Side-chain swaps in a minibinder against a Methylobacterium DUF1801 domain-containing protein

The site on this Methylobacterium DUF1801 domain-containing protein mixes charged, hydroxyl-bearing and aromatic side chains across strands and loops. A binder must cover that surface while compensating the polar groups it removes from water. All structures and binding effects described here come from computation, not from measurement.

Target sequence: MRLRDLTPAETAAVEARRSEVREALSRIDAAWKPTAEAIAAAPFMDDFEARRGGLFGLCWGHPTHGHAFVTSTPIVHHGEGWAVTESGRLYILGGARPAAEERLDKVLSGRRGRGRPIVDFDAPVPEADADEAFKP

Starting binder, 71 residues: MQKTFEIEYEDETAEAVLEQIDDNDYALRFYFADGHTLEAAIEINPDEDEDEIIFFAEEAFEFFIERRRRR

Modelled complex:
Amino acid sequence: MRLRDLTPAETAAVEARRSEVREALSRIDAAWKPTAEAIAAAPFMDDFEARRGGLFGLCWGHPTHGHAFVTSTPIVHHGEGWAVTESGRLYILGGARPAAEERLDKVLSGRRGRGRPIVDFDAPVPEADADEAFKP
Amino acid sequence: MQKTFEIEYEDETAEAVLEQIDDNDYALRFYFADGHTLEAAIEINPDEDEDEIIFFAEEAFEFFIERRRRR
């Protein structure tokens, strides 16, 4: 079973989070800071939990894997809604899996993805009507 | 590198196929007896040994099974 594509509403929520992260990262002056291009292309991870210092979750737009469940390398930098891993990859973060929230305090600086996951993996995908609701 | 092994969590069993795509990225596919498949990925440090990579695959399988059983 593969992850479904994000709906337009979910895509908009992800892009809003990406914009928040872009703004937050703009305040950091460090050699490790992701480029504007990396932020624009960064995968989105939702419903995630911490393991071995890294993240495991539902991922969309991964540069190598596309839409997949992803286990990341250990986190080396993080803030609200984002993490950079040892491999240098930036993830845009949604909400933590509820059972994993306590473990995330060790990985994320006391601040985790807020609220419920943005994507409901188990929800029925709307019929083709989502495409018909699409407007430029 | 490609490795095939049997993976089990509780009463669920699958054949796991692990394929290295890049230095840090492994593709992982689970094949179930009923013919359906699940796809996952592992981003990992190049220094991790094979036992560690298999452990990550087992955690991914557990995650899939637990997610299918609850909301």
């Amino acid at each position: 079973m593969r992850l479904r594509d994000l709906t337009p509403a979910e895509t908009a929520a992800v892009e809003a989070r990406r914009s928040e992260v872009r703004e937050a990262l703009s305040r950091i002056d460090a050699a490790w800071k992701p480029t504007a291009e990396a932020i624009a292309a960064a995968p989105f991870m939702d419903d995630f939990e911490a393991r071995r210092g890294g993240l495991f979750g539902l991922c969309w737009g991964h540069p190598t894997h596309g839409h997949a469940f992803v286990t990341s390398t250990p986190i080396v930098h993080h803030g609200e809604g984002w993490a950079v891993t040892e491999s240098g990859r930036l993830y845009i973060l949604g909400g933590a899996r509820p059972a994993a929230e306590e473990r995330l305090d060790k990985v994320l600086s006391g601040r985790r993805g807020r609220g419920r996951p943005i994507v409901d993996f188990d929800a029925p995908v709307p019929e083709a009507d989502a495409d018909e609701a699409f407007k430029p | 590198m490609q490795k095939t092994f049997e993976i089990e969590y509780e009463d669920e069993t699958a054949e796991a196929v692990l394929e290295q795509i890049d230095d840090n990225d492994y593709a992982l596919r689970f094949y179930f007896a009923d013919g359906h498949t699940l796809e996952a990925a592992i981003e990992i440090n190049p220094d991790e040994d094979e036992d560690e990579i298999i452990f990550f695959a087992e955690e991914a399988f557990e995650f899939f099974i637990e997610r299918r059983r609850r909301r």

Each design is compared with the reference, the best binder up to that point. Swapped residues always belong to the binder.

1. This design has glycine in place of Ala41, in the fourth strand, and threonine in place of Ala60, in the helix. Neither alanine has assignable contacts, because the starting binder cannot be placed reliably. The variant gains predicted affinity and becomes the reference. Gly41 forms backbone hydrogen bonds with target Phe69 and Thr71, suggesting strand pairing, and Thr60 hydrogen-bonds to target Arg51. Either swap or both could be responsible.

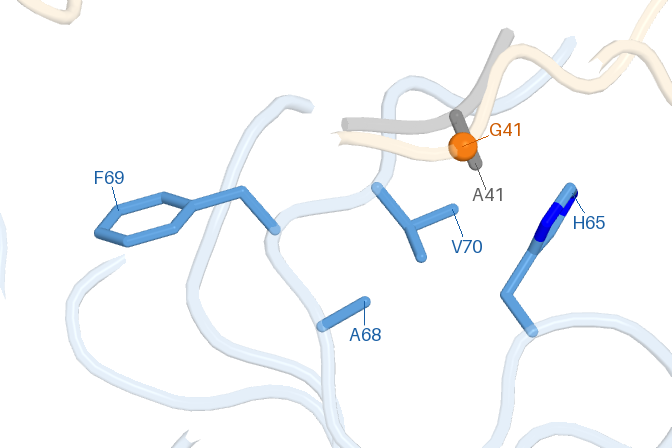
Glycine in place of Ala41 near target His65, Phe69 and Val70, with the old side chain gray, the new orange and target residues blue. Here and below, any dashes link polar atoms that lie close in one sampled model; the text follows the consensus of the predictions, so the two can differ.

2. Serine stands in place of Glu43, in the fourth strand, and tyrosine in place of helical Glu59. Glu43 salt-bridges target Arg89 and hydrogen-bonds to target Tyr91; Glu59 salt-bridges target Arg51 and Arg52. The variant's modelled engagement likely fades. In a shifted pose, Ser43 hydrogen-bonds to target His65 and Tyr59 to target Glu49, apparently a poor exchange for the charge pairs.

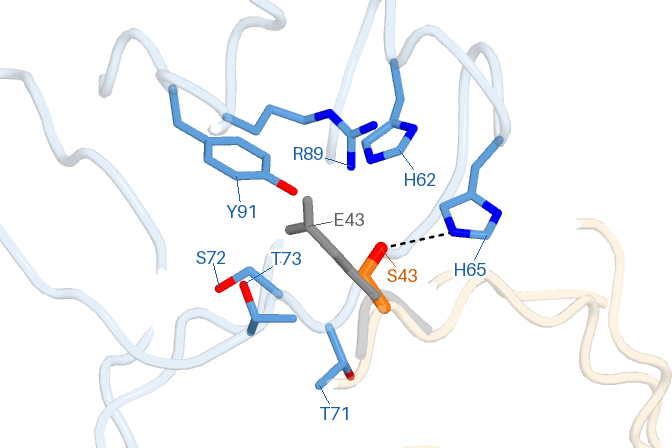
Serine in place of Glu43, with target His65, Arg89 and Tyr91.

3. The helix carries tyrosine in place of Arg67, which salt-bridges target Asp47 and Glu49 but lies near the like-charged target Arg97. The swap weakens predicted binding. Tyr67 hydrogen-bonds to target Asp47 and rests against target Leu58, Phe69 and Phe134. The binder moves and loses polar links to target Arg51, which may outweigh the new packing.

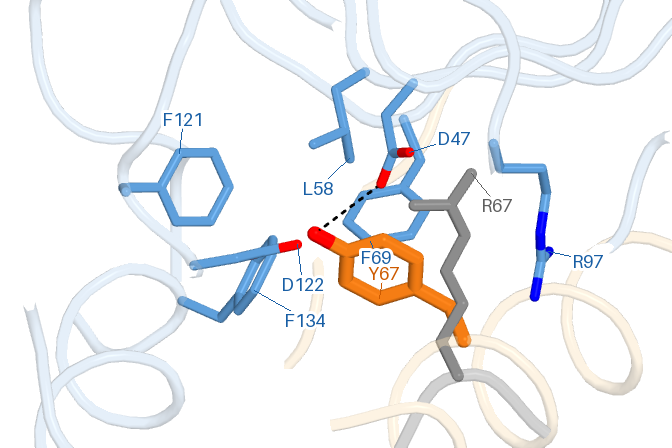
Tyrosine in place of Arg67, with target Asp47, Leu58, Phe69 and Phe134.

4. The fourth strand has aspartate in place of Glu39, which grazes target Met1 and Phe69, and isoleucine in place of Glu43, the partner of target Arg89 and Tyr91. The substitutions sharply reduce computed affinity. No reliable complex emerges. Isoleucine cannot reproduce the carboxylate's bonds, a plausible cause, although Asp39 may contribute.

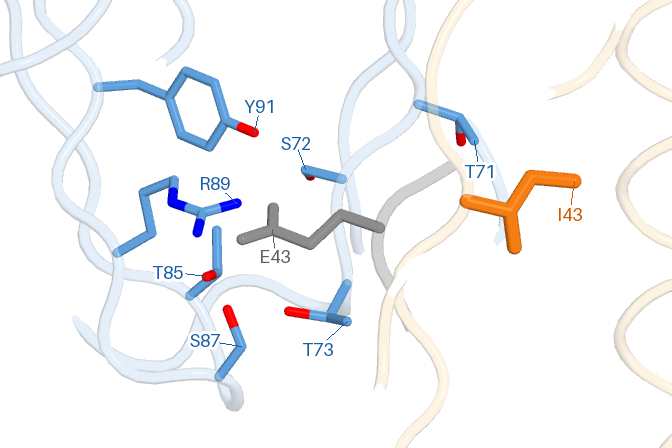
Isoleucine in place of Glu43, overlaid on the earlier pose, with target Thr71, Arg89 and Tyr91.

5. Alanine sits in place of Glu59, the charge partner of target Arg51 and Arg52. With this swap, the modelled association seems to deteriorate. Ala59 scarcely reaches target Arg51, and binder Thr60 loses its hydrogen bond as the pose changes. The acid probably helps position the helix.

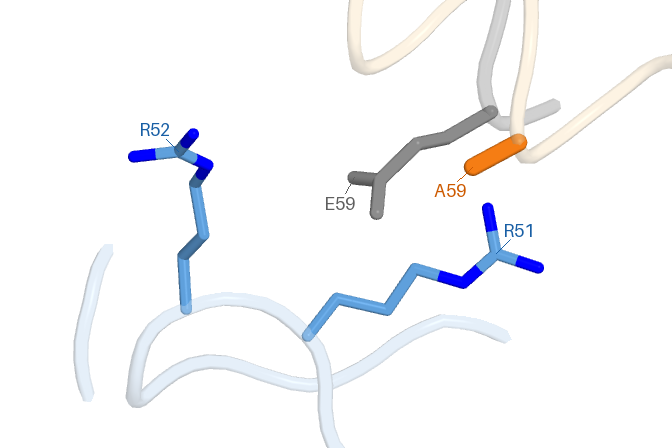
Alanine in place of Glu59, with target Arg51 and Arg52.

6. This design has isoleucine in place of helical Ala57, which brushes target Arg51, and phenylalanine in place of terminal Arg71, which has no lasting target contact. The variant loses predicted affinity. Phe71 meets target Asp122, while Ile57 finds no steady partner. The binder shifts and gives up hydrogen bonds to target Arg51 and His65, a possible cause attributable to neither swap alone.

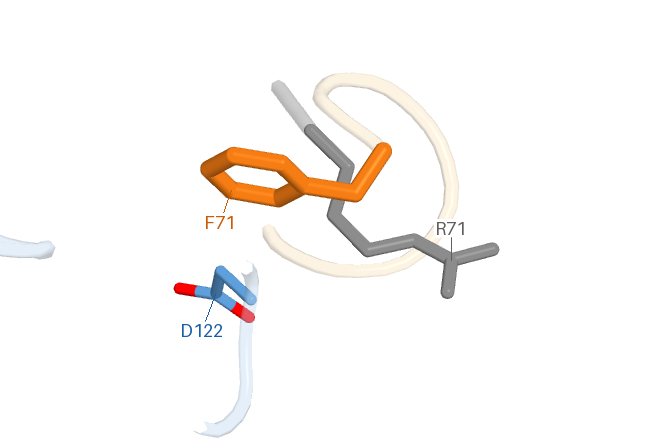
Phenylalanine in place of Arg71 near target Asp122, with the old binder overlaid on the new pose.

7. Leucine stands in place of Gly41, whose backbone pairs with target Phe69 and Thr71. The variant's computed engagement likely fades. Leu41 keeps the pairing and adds packing against target His62, His65 and Val70, but hydrogen bonds to target His65 and Arg51 disappear elsewhere. Its bulk probably causes the accompanying shift in pose.

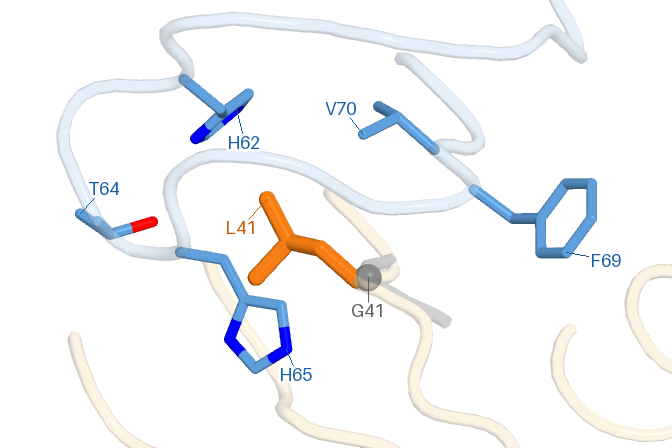
Leucine in place of Gly41, with target His62, His65 and Val70.

8. The third strand has isoleucine in place of Phe32, which makes no persistent target contact. The swap leaves predicted binding essentially unchanged and is not retained. Ile32 also stays off the interface, and contact changes elsewhere appear to balance.

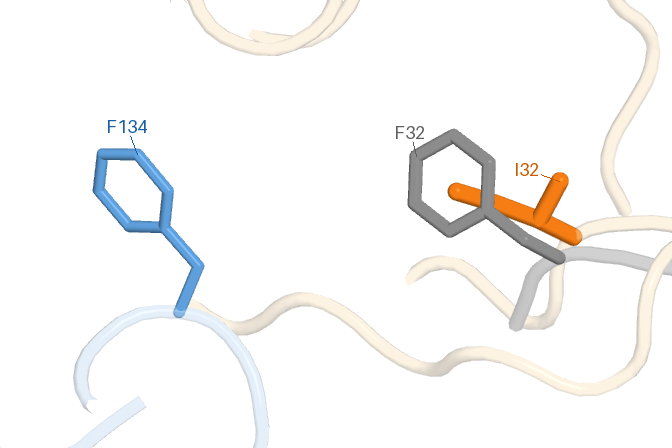
Isoleucine in place of Phe32, with target Phe134.

9. Methionine sits in place of Glu59, which pairs with target Arg51 and Arg52. The substitution reduces predicted affinity. Met59 lies against target Arg51, but the pose moves and binder Thr60 loses its hydrogen bond. Together with the alanine result, this suggests that side-chain length cannot replace charge.

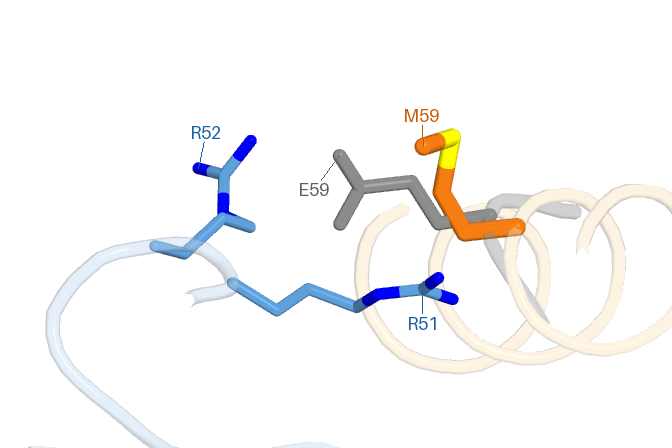
Methionine in place of Glu59, with target Arg51 and Arg52.

10. This design has glutamine in place of Glu43, which bonds to target Arg89 and Tyr91. With the amide, the computed association seems to deteriorate. Gln43 hydrogen-bonds to target His62 and Tyr91, but in the altered pose neither it nor binder Asp25 salt-bridges target Arg89. Because glutamine nearly matches glutamate in shape, the missing charge is the likely cause.

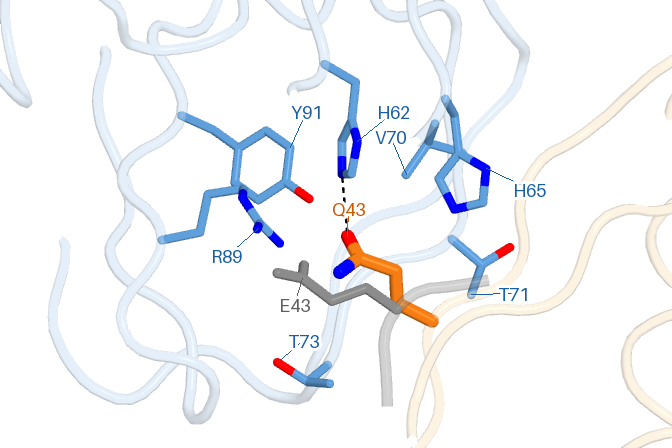
Glutamine in place of Glu43, with target His62, Arg89 and Tyr91.

11. Proline stands in place of Ile44, a loop residue in light contact with target Thr73. The variant loses much of its predicted affinity. It cannot be placed with confidence. Proline restricts the backbone and lacks an amide hydrogen, so it may distort the strand end that carries binder Glu43.

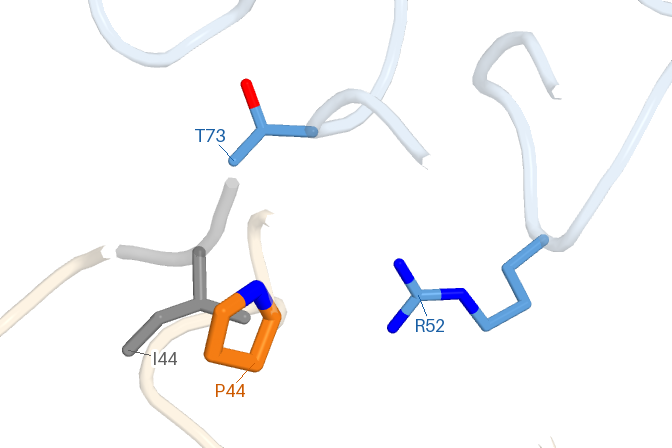
Proline in place of Ile44, with target Arg52 and Thr73.

12. The swaps are leucine in place of Ile21, a second-strand residue resting on target Thr64, and leucine in place of Asn45, a loop residue hydrogen-bonded to target Glu86. The variant's modelled engagement likely intensifies, and it becomes the reference. Leu21 still meets target Thr64, Leu45 covers target Thr73, Glu86 and Ser87, and binder Tyr26 gains a backbone hydrogen bond to target His65. Broader loop packing may help, though the swaps are not separated.

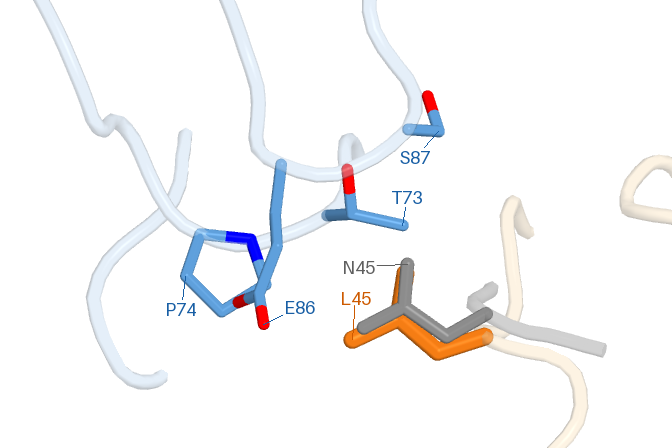
Leucine in place of Asn45, with target Thr73, Glu86 and Ser87.

13. This design has leucine in place of Ile42, which skims target His65 and Thr71 from the fourth strand, and aspartate in place of helical Phe64, which leans on target Phe69. The swaps greatly weaken predicted binding. Leu42 makes similarly faint contacts, Asp64 only grazes target Met1, and the pose shifts. Trading aromatic packing for a charge is the likelier cause, but Leu42 cannot be excluded.

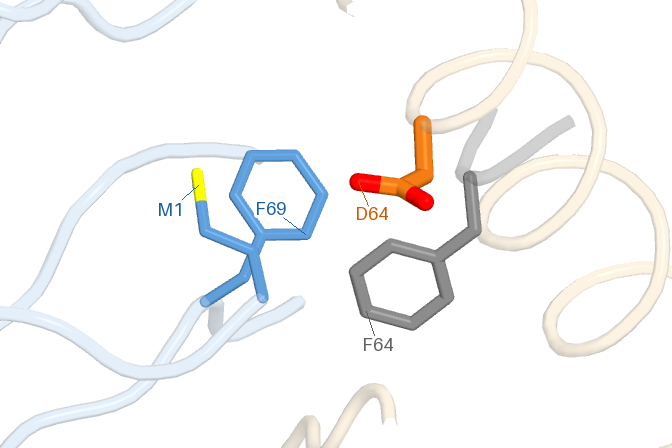
Aspartate in place of Phe64, with target Met1 and Phe69.

14. The second strand carries arginine in place of Asp22, which hardly reaches target Thr64. The substitution enhances computed affinity, and this design becomes the reference. Arg22 lies against that threonine. Its longer chain may supply useful packing, although a contribution from the reversed charge remains possible.

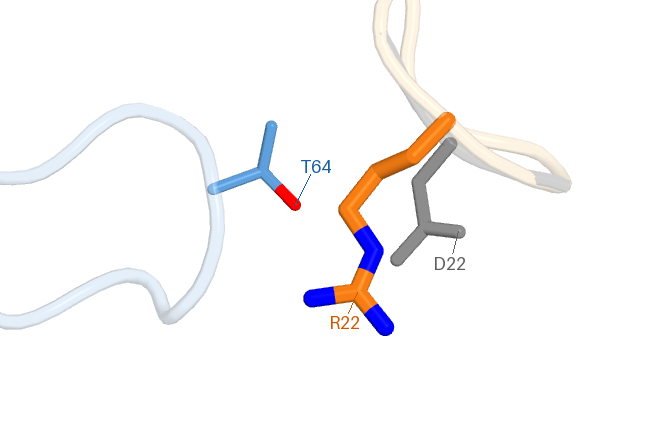
Arginine in place of Asp22, with target Thr64.

15. Tyrosine stands in place of Arg67, which now salt-bridges target Asp122 and contacts target Phe69 and Phe121. With this swap, the predicted association seems to deteriorate. Tyr67 instead hydrogen-bonds to target Asp47 and touches target Leu58, probably too little to replace arginine's combined charge and packing.

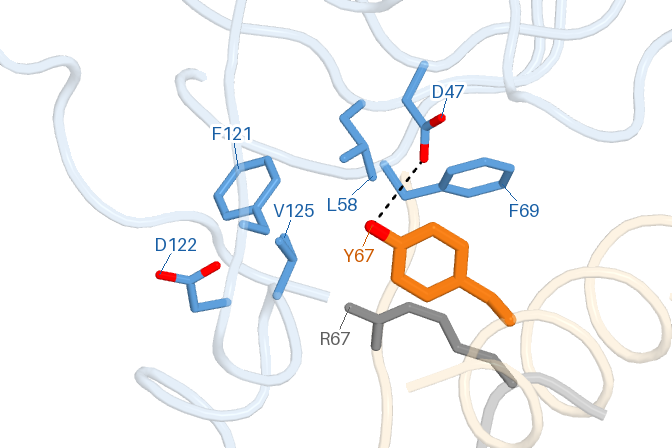
Tyrosine in place of Arg67, with target Asp47, Leu58, Phe121 and Asp122.

16. This design has phenylalanine in place of Leu21, which rests on target Thr64, and aspartate in place of Glu43, which bonds to target His62, Thr71, Thr73, Arg89 and Tyr91. The variant suffers a large loss of predicted affinity. No dependable pose remains. Aspartate may be too short for the polar network, or the new ring too bulky.

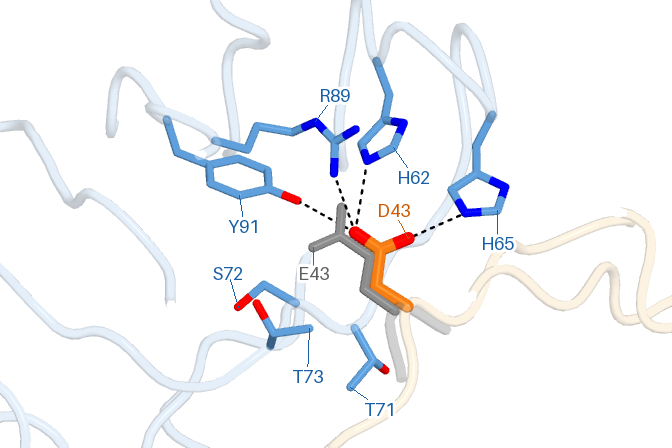
Aspartate in place of Glu43, with target His62, Thr73, Arg89 and Tyr91.

17. The helix has threonine in place of binder Phe56, which contacts target Arg52 and Thr71, and tyrosine in place of Arg67, the partner of target Phe69, Phe121 and Asp122. The variant's modelled engagement likely remains steady, and the reference stands. Thr56 hydrogen-bonds to target Arg52 and still touches target Thr71, while Tyr67 nestles against target Met1, Leu104 and Phe121. Since Tyr67 alone is disfavored, Thr56 may compensate for it.

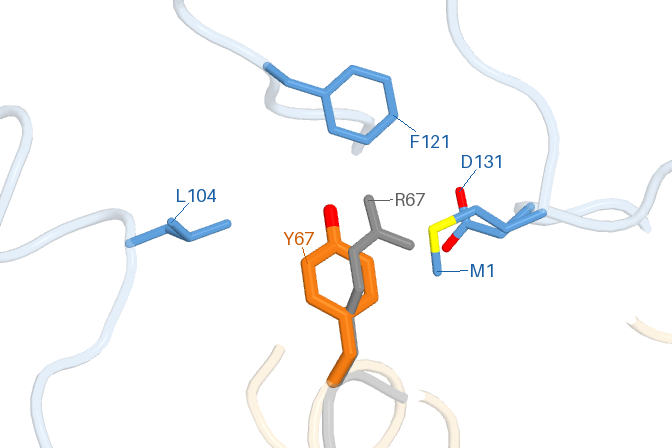
Tyrosine in place of Arg67 near target Met1, Leu104 and Phe121, with the old binder overlaid on the new pose.

Design 14 is the best overall, carrying Leu21, Arg22, Gly41, Leu45 and Thr60. Its predicted binding is far better than that of the start, and its interface is modelled with confidence.

Final sequence: MQKTFEIEYEDETAEAVLEQLRDNDYALRFYFADGHTLEAGIEILPDEDEDEIIFFAEETFEFFIERRRRR

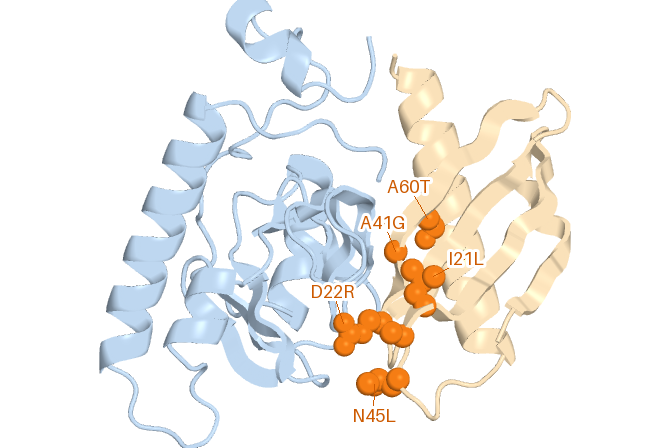
The final complex, with the target pale blue, the binder pale orange and side chains that differ from the start as orange spheres.

The predictions favor a binder strand that pairs with the backbone of target Phe69 and Thr71, with glycine at binder position 41 and glutamate at 43 to reach target Arg89 and Tyr91. Along the binder helix, they favor glutamate at 59 and a hydroxyl at 60 beside target Arg51, although Glu59 shows only packing in the final model. Binder Phe63, Phe64 and Arg67 cover target Phe69, with Arg67 also pairing with target Asp122. At the margins, binder Leu21 and Arg22 supply packing against target Thr64, and Leu45 against target Thr73 and Glu86.

The predictions disfavor bulk at binder position 41, neutral residues at 43 or 59, proline at 44 and tyrosine alone at 67. Aspartate at 43 or 64 is also suspect, though each appears only alongside another swap. Added contacts tend not to help when the binder shifts and loses its hydrogen bonds to target Arg51.